Biochemist: The target is a Streptomyces integrase, and the site is crowded with arginines, with small nonpolar patches between the charges. How does a 70-residue minibinder accommodate both?

The target sequence: MSPGERSERTRNGYAKDWAVWSAFCAETGLPLSAVTSSSLVRFVEWLWTQPGWTDGTRTAPSTIDRRLAGTVVTARTEHGVTVERNVARDARRRLRQLVEQMEDSAETRGRGPWPW

The starting binder: SPPPTRAELVEAYNDAKVMVPEYEGSDREDLEFAVRIYERARKRLLEEGINSPTLRFLIALLKRRAAAAR

Modelled complex:
């Protein structure tokens, strides 16, 4: 099976990721095609502030990681955007920094390491 | 906004295979972080009664790559 023949279920998941990317671009004034290392770092920081599934929680880090991948794949395969290999590496490392900072704070308060 | 349905939870994690190309060339630390966040996601789904085969596959793949890294 080639990469361009992913299941309908997989494509529906990417549409959700792209919708979230589109909301970010609308809020920040970035064009939808601006799928770059720096834009994706900003996207992670923005996602980190978004509410999770349950009120009072943050968007799970795995969801953020999937938003990154879904954005990159959708831009490349459905919108003809030239997206560099490893474009999300700095964004994922930013995500790690944010998670580790949260873990340090949670340990200080005596809670588990993940408030989500 | 309303909490996600069980179907929406499953759909959100069934696309974990999209992550495979994004981790090509990653070093051990990056891969180990990915394992951590996806194992936590797997635990969260199991609490909701969802056992995602796709997520298990991704975690196993990331662990193999982390063991082979460098």
């Amino acid at each position: 099976m080639s990469p361009g023949e992913r299941s309908e279920r997989t494509r529906n998941g990417y549409a959700k990721d792209w919708a979230v990317w589109s909301a970010f671009c609308a809020e920040t004034g970035l064009p939808l095609s601006a799928v770059t290392s720096s834009s994706l770092v900003r996207f992670v920081e923005w996602l980190w502030t978004q509410p999770g599934w349950t009120d009072g929680t943050r968007t799970a880090p795995s969801t953020i990681d999937r938003r990154l991948a879904g954005t990159v794949v959708t831009a490349r395969t459905e919108h003809g955007v030239t997206v560099e290999r490893n474009v999300a590496r700095d964004a994922r490392r930013r995500l790690r920094q944010l998670v580790e900072q949260m873990e340090d704070s949670a340990e200080t308060r005596g809670r588990g390491p993940w408030p989500w | 906004s309303p909490p996600p349905t069980r179907a929406e939870l499953v759909e959100a994690y069934n696309d974990a295979k999209v992550m495979v190309p994004e981790y090509e060339g990653s070093d051990r630390e990056d891969l180990e972080f990915a394992v951590r966040i996806y194992e936590r996601a797997r635990k969260r789904l199991l609490e909701e009664g969802i056992n995602s085969p796709t997520l298990r596959f991704l975690i196993a793949l990331l662990k193999r790559r982390a063991a082979a890294a460098r």

Structural biologist: These structures and outcomes are all computed, so experiments might tell another story. The binder's first two helices make most of the contacts. Its Asp27, Glu29 and Asp30 pair with target arginines, Tyr23 and Tyr38 hydrogen-bond to target Asp65, and Phe33 lies against target Leu95, Arg96 and Val99.

Biochemist: Would you keep or drop a swap of binder methionine 19 to histidine?

Structural biologist: Keep it; predicted binding improves, making this the current lead. In helix 1, methionine rests on target Asp65 and Ala69, whereas histidine meets target Tyr14. The binder shifts, and its Asp15 gains hydrogen bonds to target Ser7, although its Val18 leaves target Val73. The benefit may come from this repositioning as much as from the ring itself.

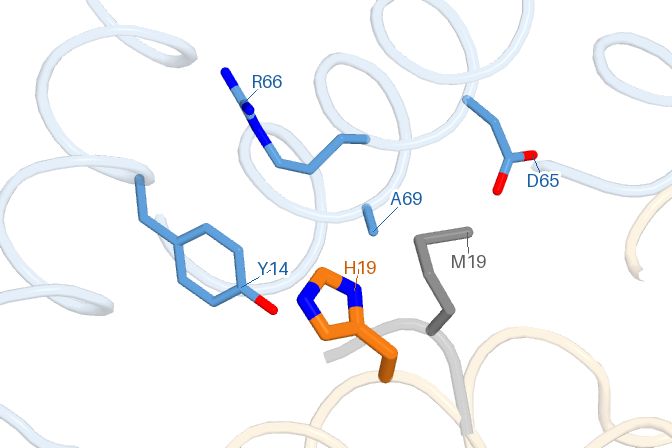
Methionine 19 (gray) to histidine (orange), with target Tyr14, Asp65, Arg66 and Ala69 in blue. Dashes in these pictures mark polar contacts in a single prediction; the description keeps to bonds found in a majority of the models.

Biochemist: Would serine 52 to asparagine bind better or worse than the current lead?

Structural biologist: Neither; the prediction is about the same. Both small polar residues sit in a binder loop without a lasting target contact. Ties aren't carried forward, so serine stays.

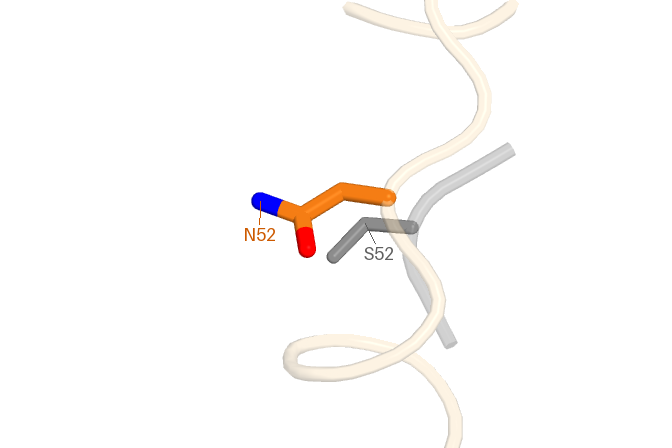
Serine 52 to asparagine, with no target residue close enough to draw.

Biochemist: Your verdict on isoleucine 50 to leucine: tighter, looser or the same?

Structural biologist: The same, as modelled. This moves a side-chain branch in that same loop, where neither isomer engages the target.

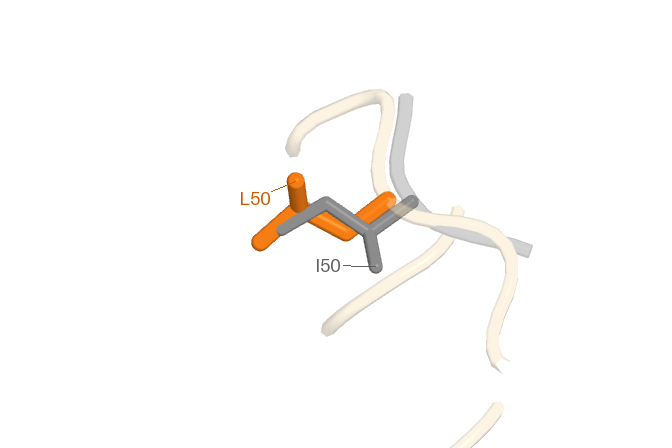
Isoleucine 50 to leucine, with no target residue nearby.

Biochemist: Judge binder arginine 65 to lysine. Does binding drop?

Structural biologist: No, it is predicted to hold steady. The swap preserves a positive charge on helix 3, and neither residue has a stable partner on the target.

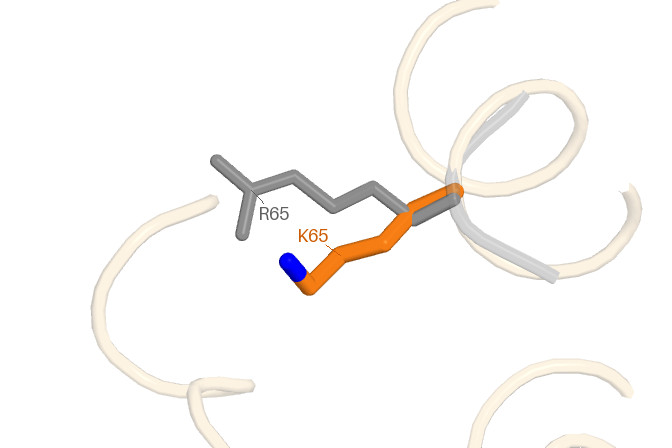
Binder arginine 65 to lysine, with no target residue in range.

Biochemist: Keep or drop phenylalanine 33 to tyrosine?

Structural biologist: Drop it; computed binding suffers. This helix 2 ring still touches target Arg96 and Val99 but loses Leu95. Salt bridges from binder Asp15 to target Arg9 and binder Arg36 to target Glu100 also go. The added hydroxyl may be awkward against a largely nonpolar patch.

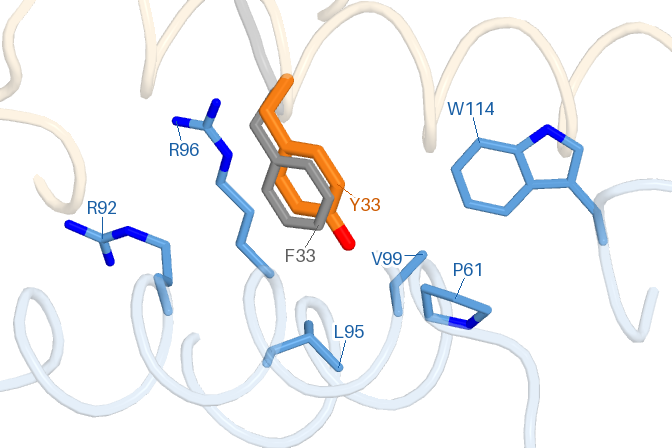
Phenylalanine 33 to tyrosine, with target Leu95, Arg96, Val99 and their neighbours.

Biochemist: Is glutamate 11 to isoleucine better or worse?

Structural biologist: Neither, by prediction. On helix 1, glutamate leans on target Ser7, while isoleucine touches target Met1 instead. The acid appears dispensable here, but the lead stays as it is.

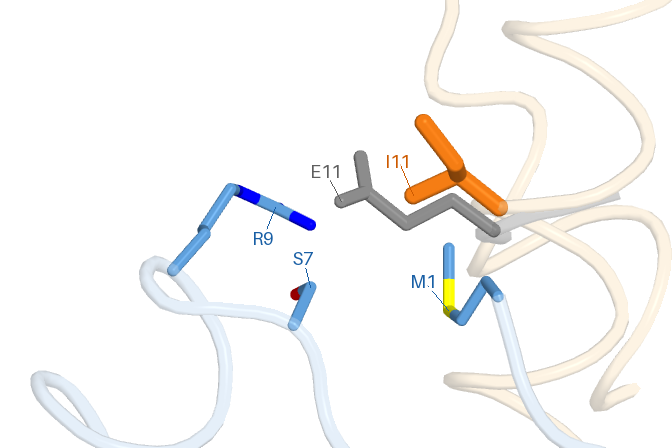
Glutamate 11 to isoleucine, with target Met1, Ser7 and Arg9.

Biochemist: Tighter, looser or the same for glutamate 22 to glutamine?

Structural biologist: The same, computationally. The neutral amide on helix 1 gives up a salt bridge to target Arg76 and contact with Val73. It retains packing against target Ala69 and Val72 and a backbone hydrogen bond with Arg92, while binder His19 gains contact with Ala69. Those interactions may be enough to cover the loss.

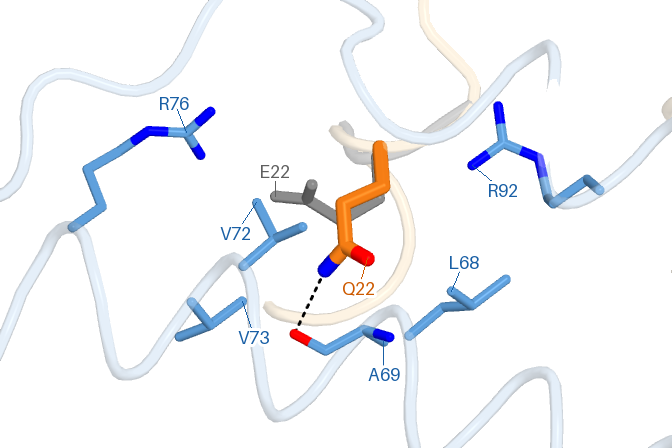
Glutamate 22 to glutamine, with target Ala69, Val72, Val73, Arg76 and Arg92.

Biochemist: Does binding drop with proline 21 to glutamate?

Structural biologist: No, predicted binding climbs, and this variant, which retains His19, becomes the current lead. Neither residue holds a target contact. Elsewhere, binder Tyr38 gains a hydrogen bond to the backbone of target Ser62, while binder Val18 and Glu22 lose packing on target Tyr14 and Ala69, respectively. Proline constrains the backbone, so removing it may let helix 1 settle differently. Extra negative charge could also suit this arginine-rich site.

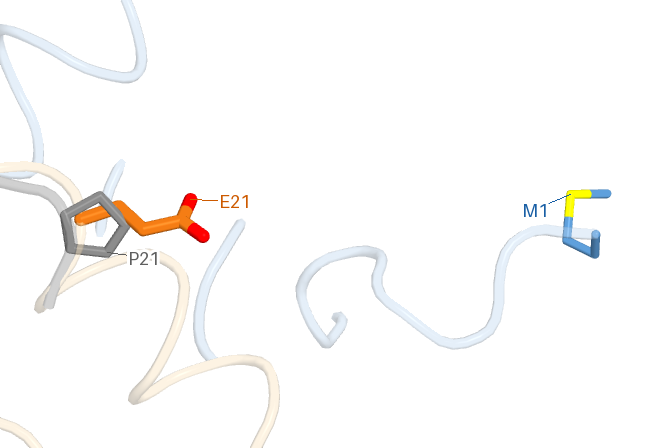
Proline 21 to glutamate, with target Met1.

Biochemist: Would you keep leucine 55 to alanine?

Structural biologist: Either way; modelled binding doesn't shift, so leucine stays. Neither side chain on helix 3 grips the target. Binder Arg36 gains a salt bridge to target Glu103 and binder Ile37 loses contact with target Asp65, changes that may offset each other.

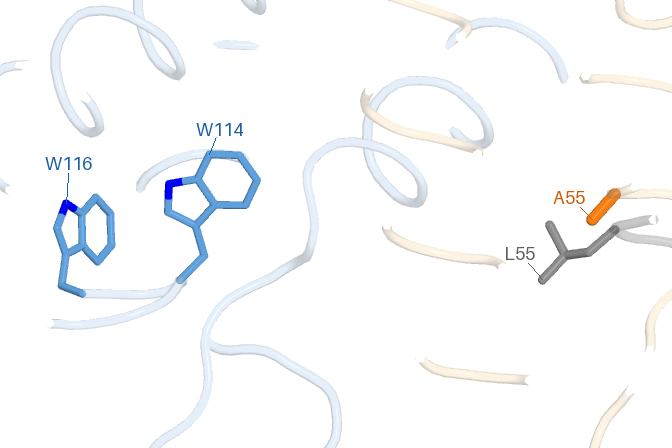
Leucine 55 to alanine, with target Trp114 and Trp116.

Biochemist: Would alanine 41 to aspartate bind better or worse?

Structural biologist: About the same is the expectation. Alanine on helix 2 only grazes target Ser62, whereas aspartate packs against it and forms a hydrogen bond. The cost of stripping water from the carboxylate may cancel that gain, and binder Asp15 also loses a hydrogen bond to target Ser7.

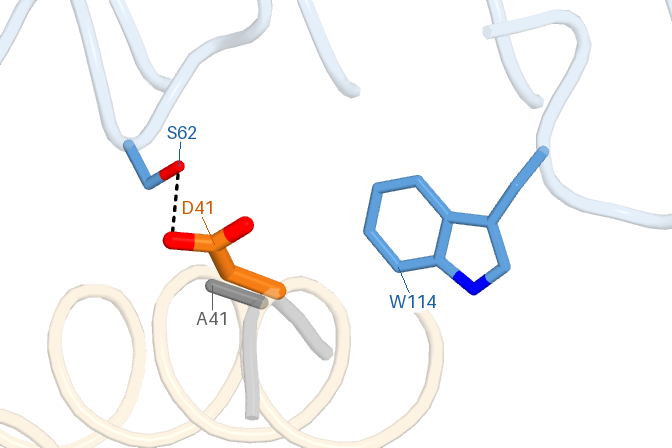
Alanine 41 to aspartate, with target Ser62 and Trp114.

Biochemist: What's the verdict on arginine 44 to valine?

Structural biologist: The same predicted binding. Arginine on helix 2 has no regular target partner, and valine just brushes target Trp116. Binder Arg36 switches from target Glu100 to Glu103 and binder Arg40 meets target Trp114, with no evident net benefit.

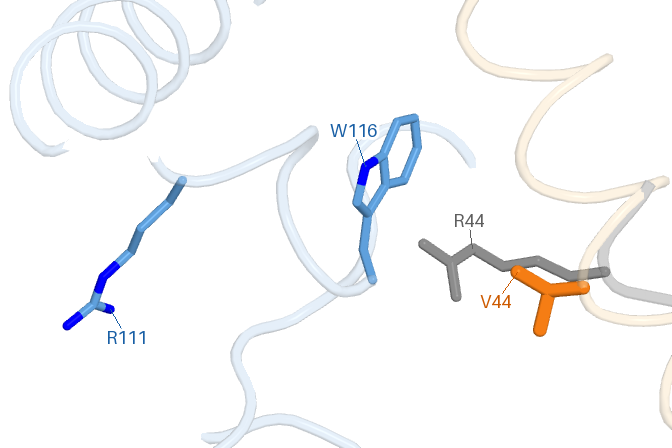
Arginine 44 to valine, with target Arg111 and Trp116.

Biochemist: Judge glutamate 48 to aspartate. Does binding fall?

Structural biologist: No, it holds in the prediction. The swap shortens an acid on helix 2 while preserving its charge, and neither version settles against the target.

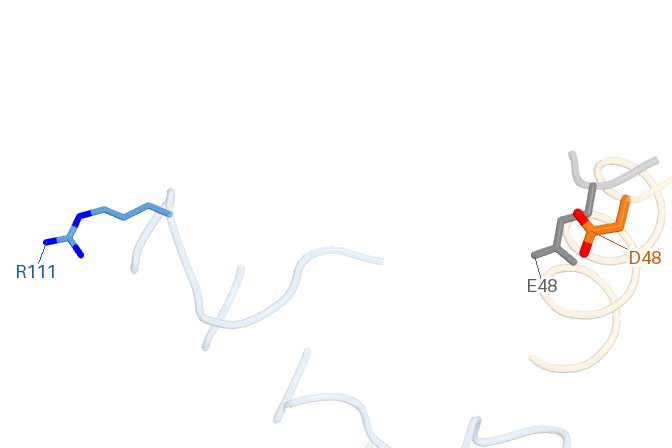
Glutamate 48 to aspartate, with target Arg111.

Biochemist: Keep or drop aspartate 30 to asparagine?

Structural biologist: Drop it; binding is predicted to suffer. From helix 2, aspartate forms salt bridges with target Arg93 and Arg96. Asparagine is similar in size but neutral, and manages only a hydrogen bond to Arg96. Binder Ser26, Asp27 and Glu29 also lose their links to target Arg92, Arg93 and Arg96, respectively. The charge seems to anchor a whole polar network.

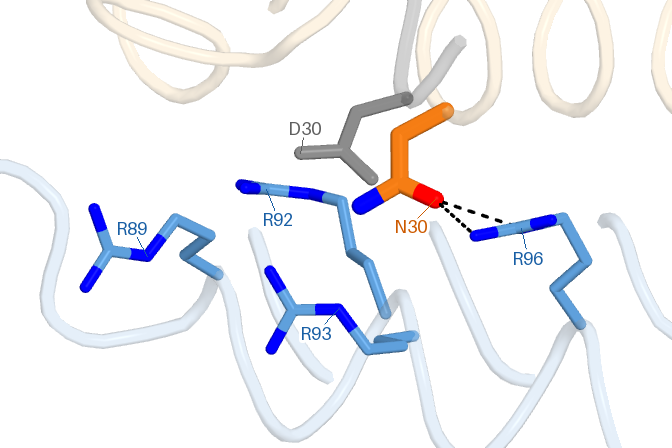
Aspartate 30 to asparagine, with target Arg89, Arg92, Arg93 and Arg96.

Biochemist: Is leucine 58 to tryptophan better or worse than the current lead?

Structural biologist: Worse, as computed. Leucine on helix 3 makes no sustained target contact, while tryptophan reaches target Arg66. But in the current lead, binder His19 packs against that arginine and hydrogen-bonds to target Asp65, and both interactions disappear. The bulky ring plausibly displaces more useful contacts than it supplies.

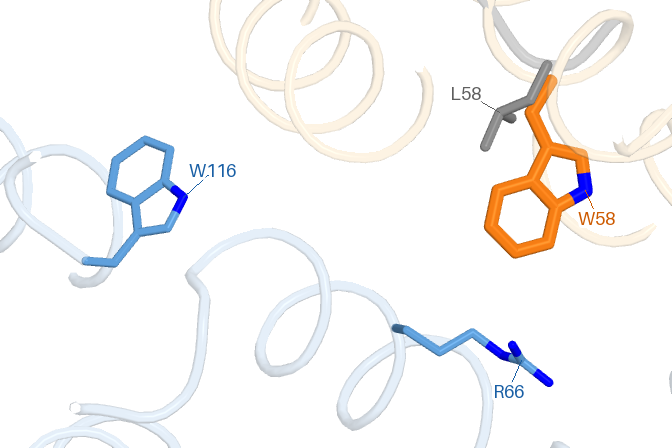
Leucine 58 to tryptophan, with target Arg66 and Trp116.

Biochemist: Tyrosine 23 to tryptophan: tighter, looser or the same?

Structural biologist: Looser, by prediction. Tryptophan on helix 1 preserves the hydrogen bond to target Asp65 and the packing on Arg92, and adds packing on Asp65. However, binder Ser26 loses its bond to Arg92, and binder Ile37 comes off Asp65. The larger ring may crowd its neighbours.

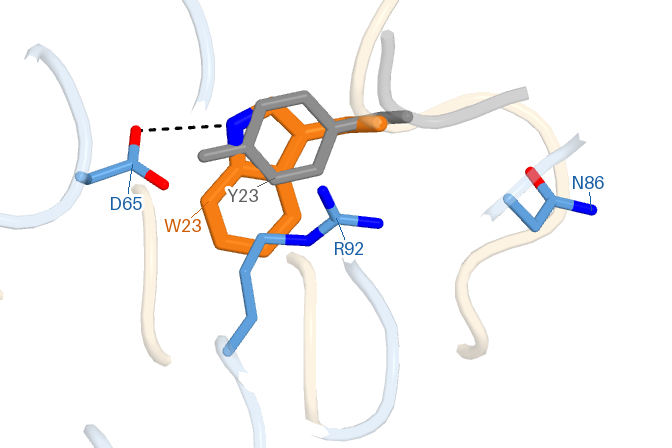
Tyrosine 23 to tryptophan, with target Asp65, Asn86 and Arg92.

Biochemist: Does binding drop with glutamate 29 to tryptophan?

Structural biologist: No, modelled binding holds steady. Both residues on helix 2 make a backbone hydrogen bond with target Arg96. Its survival may explain why such different side chains fare alike.

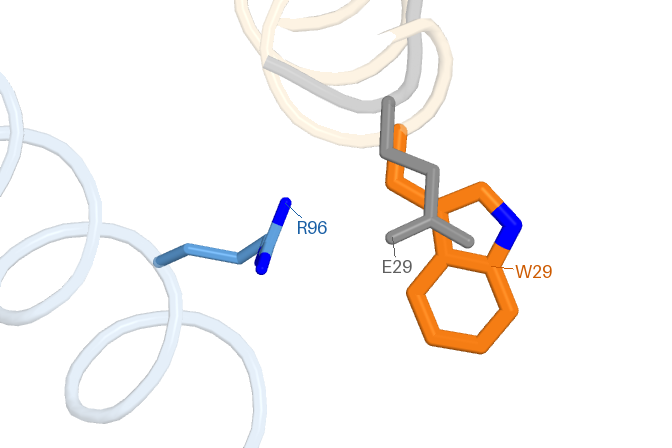
Glutamate 29 to tryptophan, with target Arg96.

Biochemist: Would you keep or drop leucine 45 to isoleucine?

Structural biologist: Either way; expected binding doesn't move, and leucine stays. Neither isomer on helix 2 has a persistent target contact. Binder Val18 leaves target Arg6 and binder Arg36 leaves target Glu100, apparently at little cost.

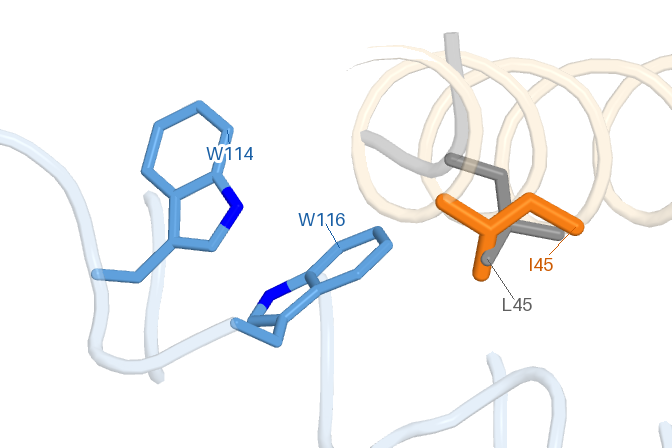
Leucine 45 to isoleucine, with target Trp114 and Trp116.

Biochemist: With Glu21 now in the binder, is phenylalanine 33 to tyrosine better or worse?

Structural biologist: Neither; this time the prediction is about the same. Tyrosine retains target Arg96 but loses Leu95 and Val99, while binder Glu29 trades its hydrogen bond with Arg96 for packing. Any penalty for the hydroxyl therefore seems to depend on the surrounding design, though the contacts don't explain why. Phenylalanine stays.

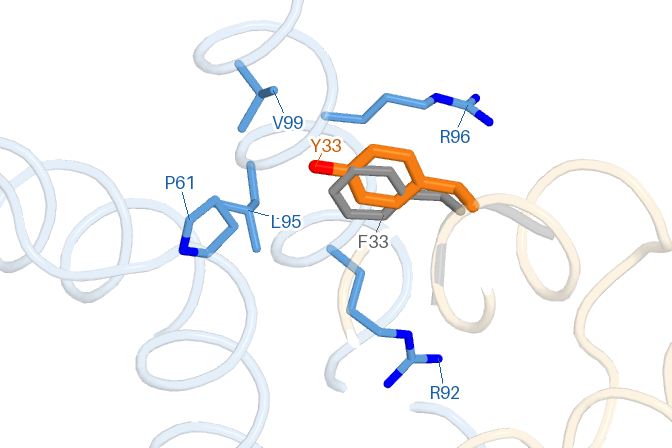
Phenylalanine 33 to tyrosine, with target Pro61, Arg92, Leu95, Arg96 and Val99.

Biochemist: Your verdict on asparagine 51 to aspartate?

Structural biologist: The same computed binding. Neither residue in this binder loop engages the target, which suggests that negative charge alone isn't enough to help.

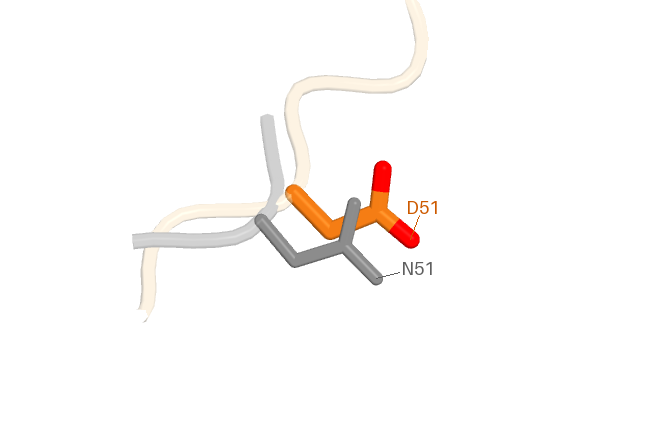
Asparagine 51 to aspartate, with no target residue close enough to show.

Biochemist: Which design comes out best overall?

Structural biologist: The one combining methionine 19 to histidine with proline 21 to glutamate. It is predicted to bind far better than the start, with a confidently modelled interface.

Its sequence: SPPPTRAELVEAYNDAKVHVEEYEGSDREDLEFAVRIYERARKRLLEEGINSPTLRFLIALLKRRAAAAR

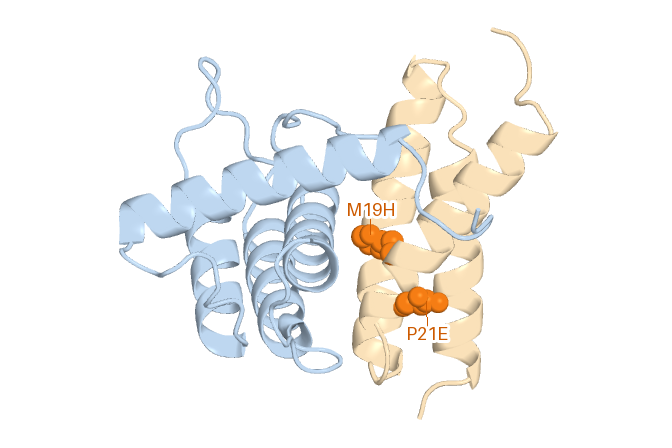
The final complex, with the target pale blue, the binder pale orange, and binder His19 and Glu21 as orange spheres.

Biochemist: So what does this target want from a binder?

Structural biologist: The predictions favor a negative charge at binder position 30, facing target Arg93 and Arg96. Around target Asp65, they favor hydrogen-bonding rings of moderate size: histidine at 19 and tyrosine at 23. Glutamate is preferred to proline at 21, apparently indirectly, and phenylalanine is the safer choice at 33 against target Leu95 and Val99. Binder Asp15, Asp27 and Tyr38 supply further polar contacts and Ile37 adds nonpolar packing, though no swap tests them.

The changes to avoid are neutralizing binder Asp30 and putting tryptophan at 23 or 58, where extra contact comes with losses nearby. Conservative swaps away from the interface leave predicted binding about where it is.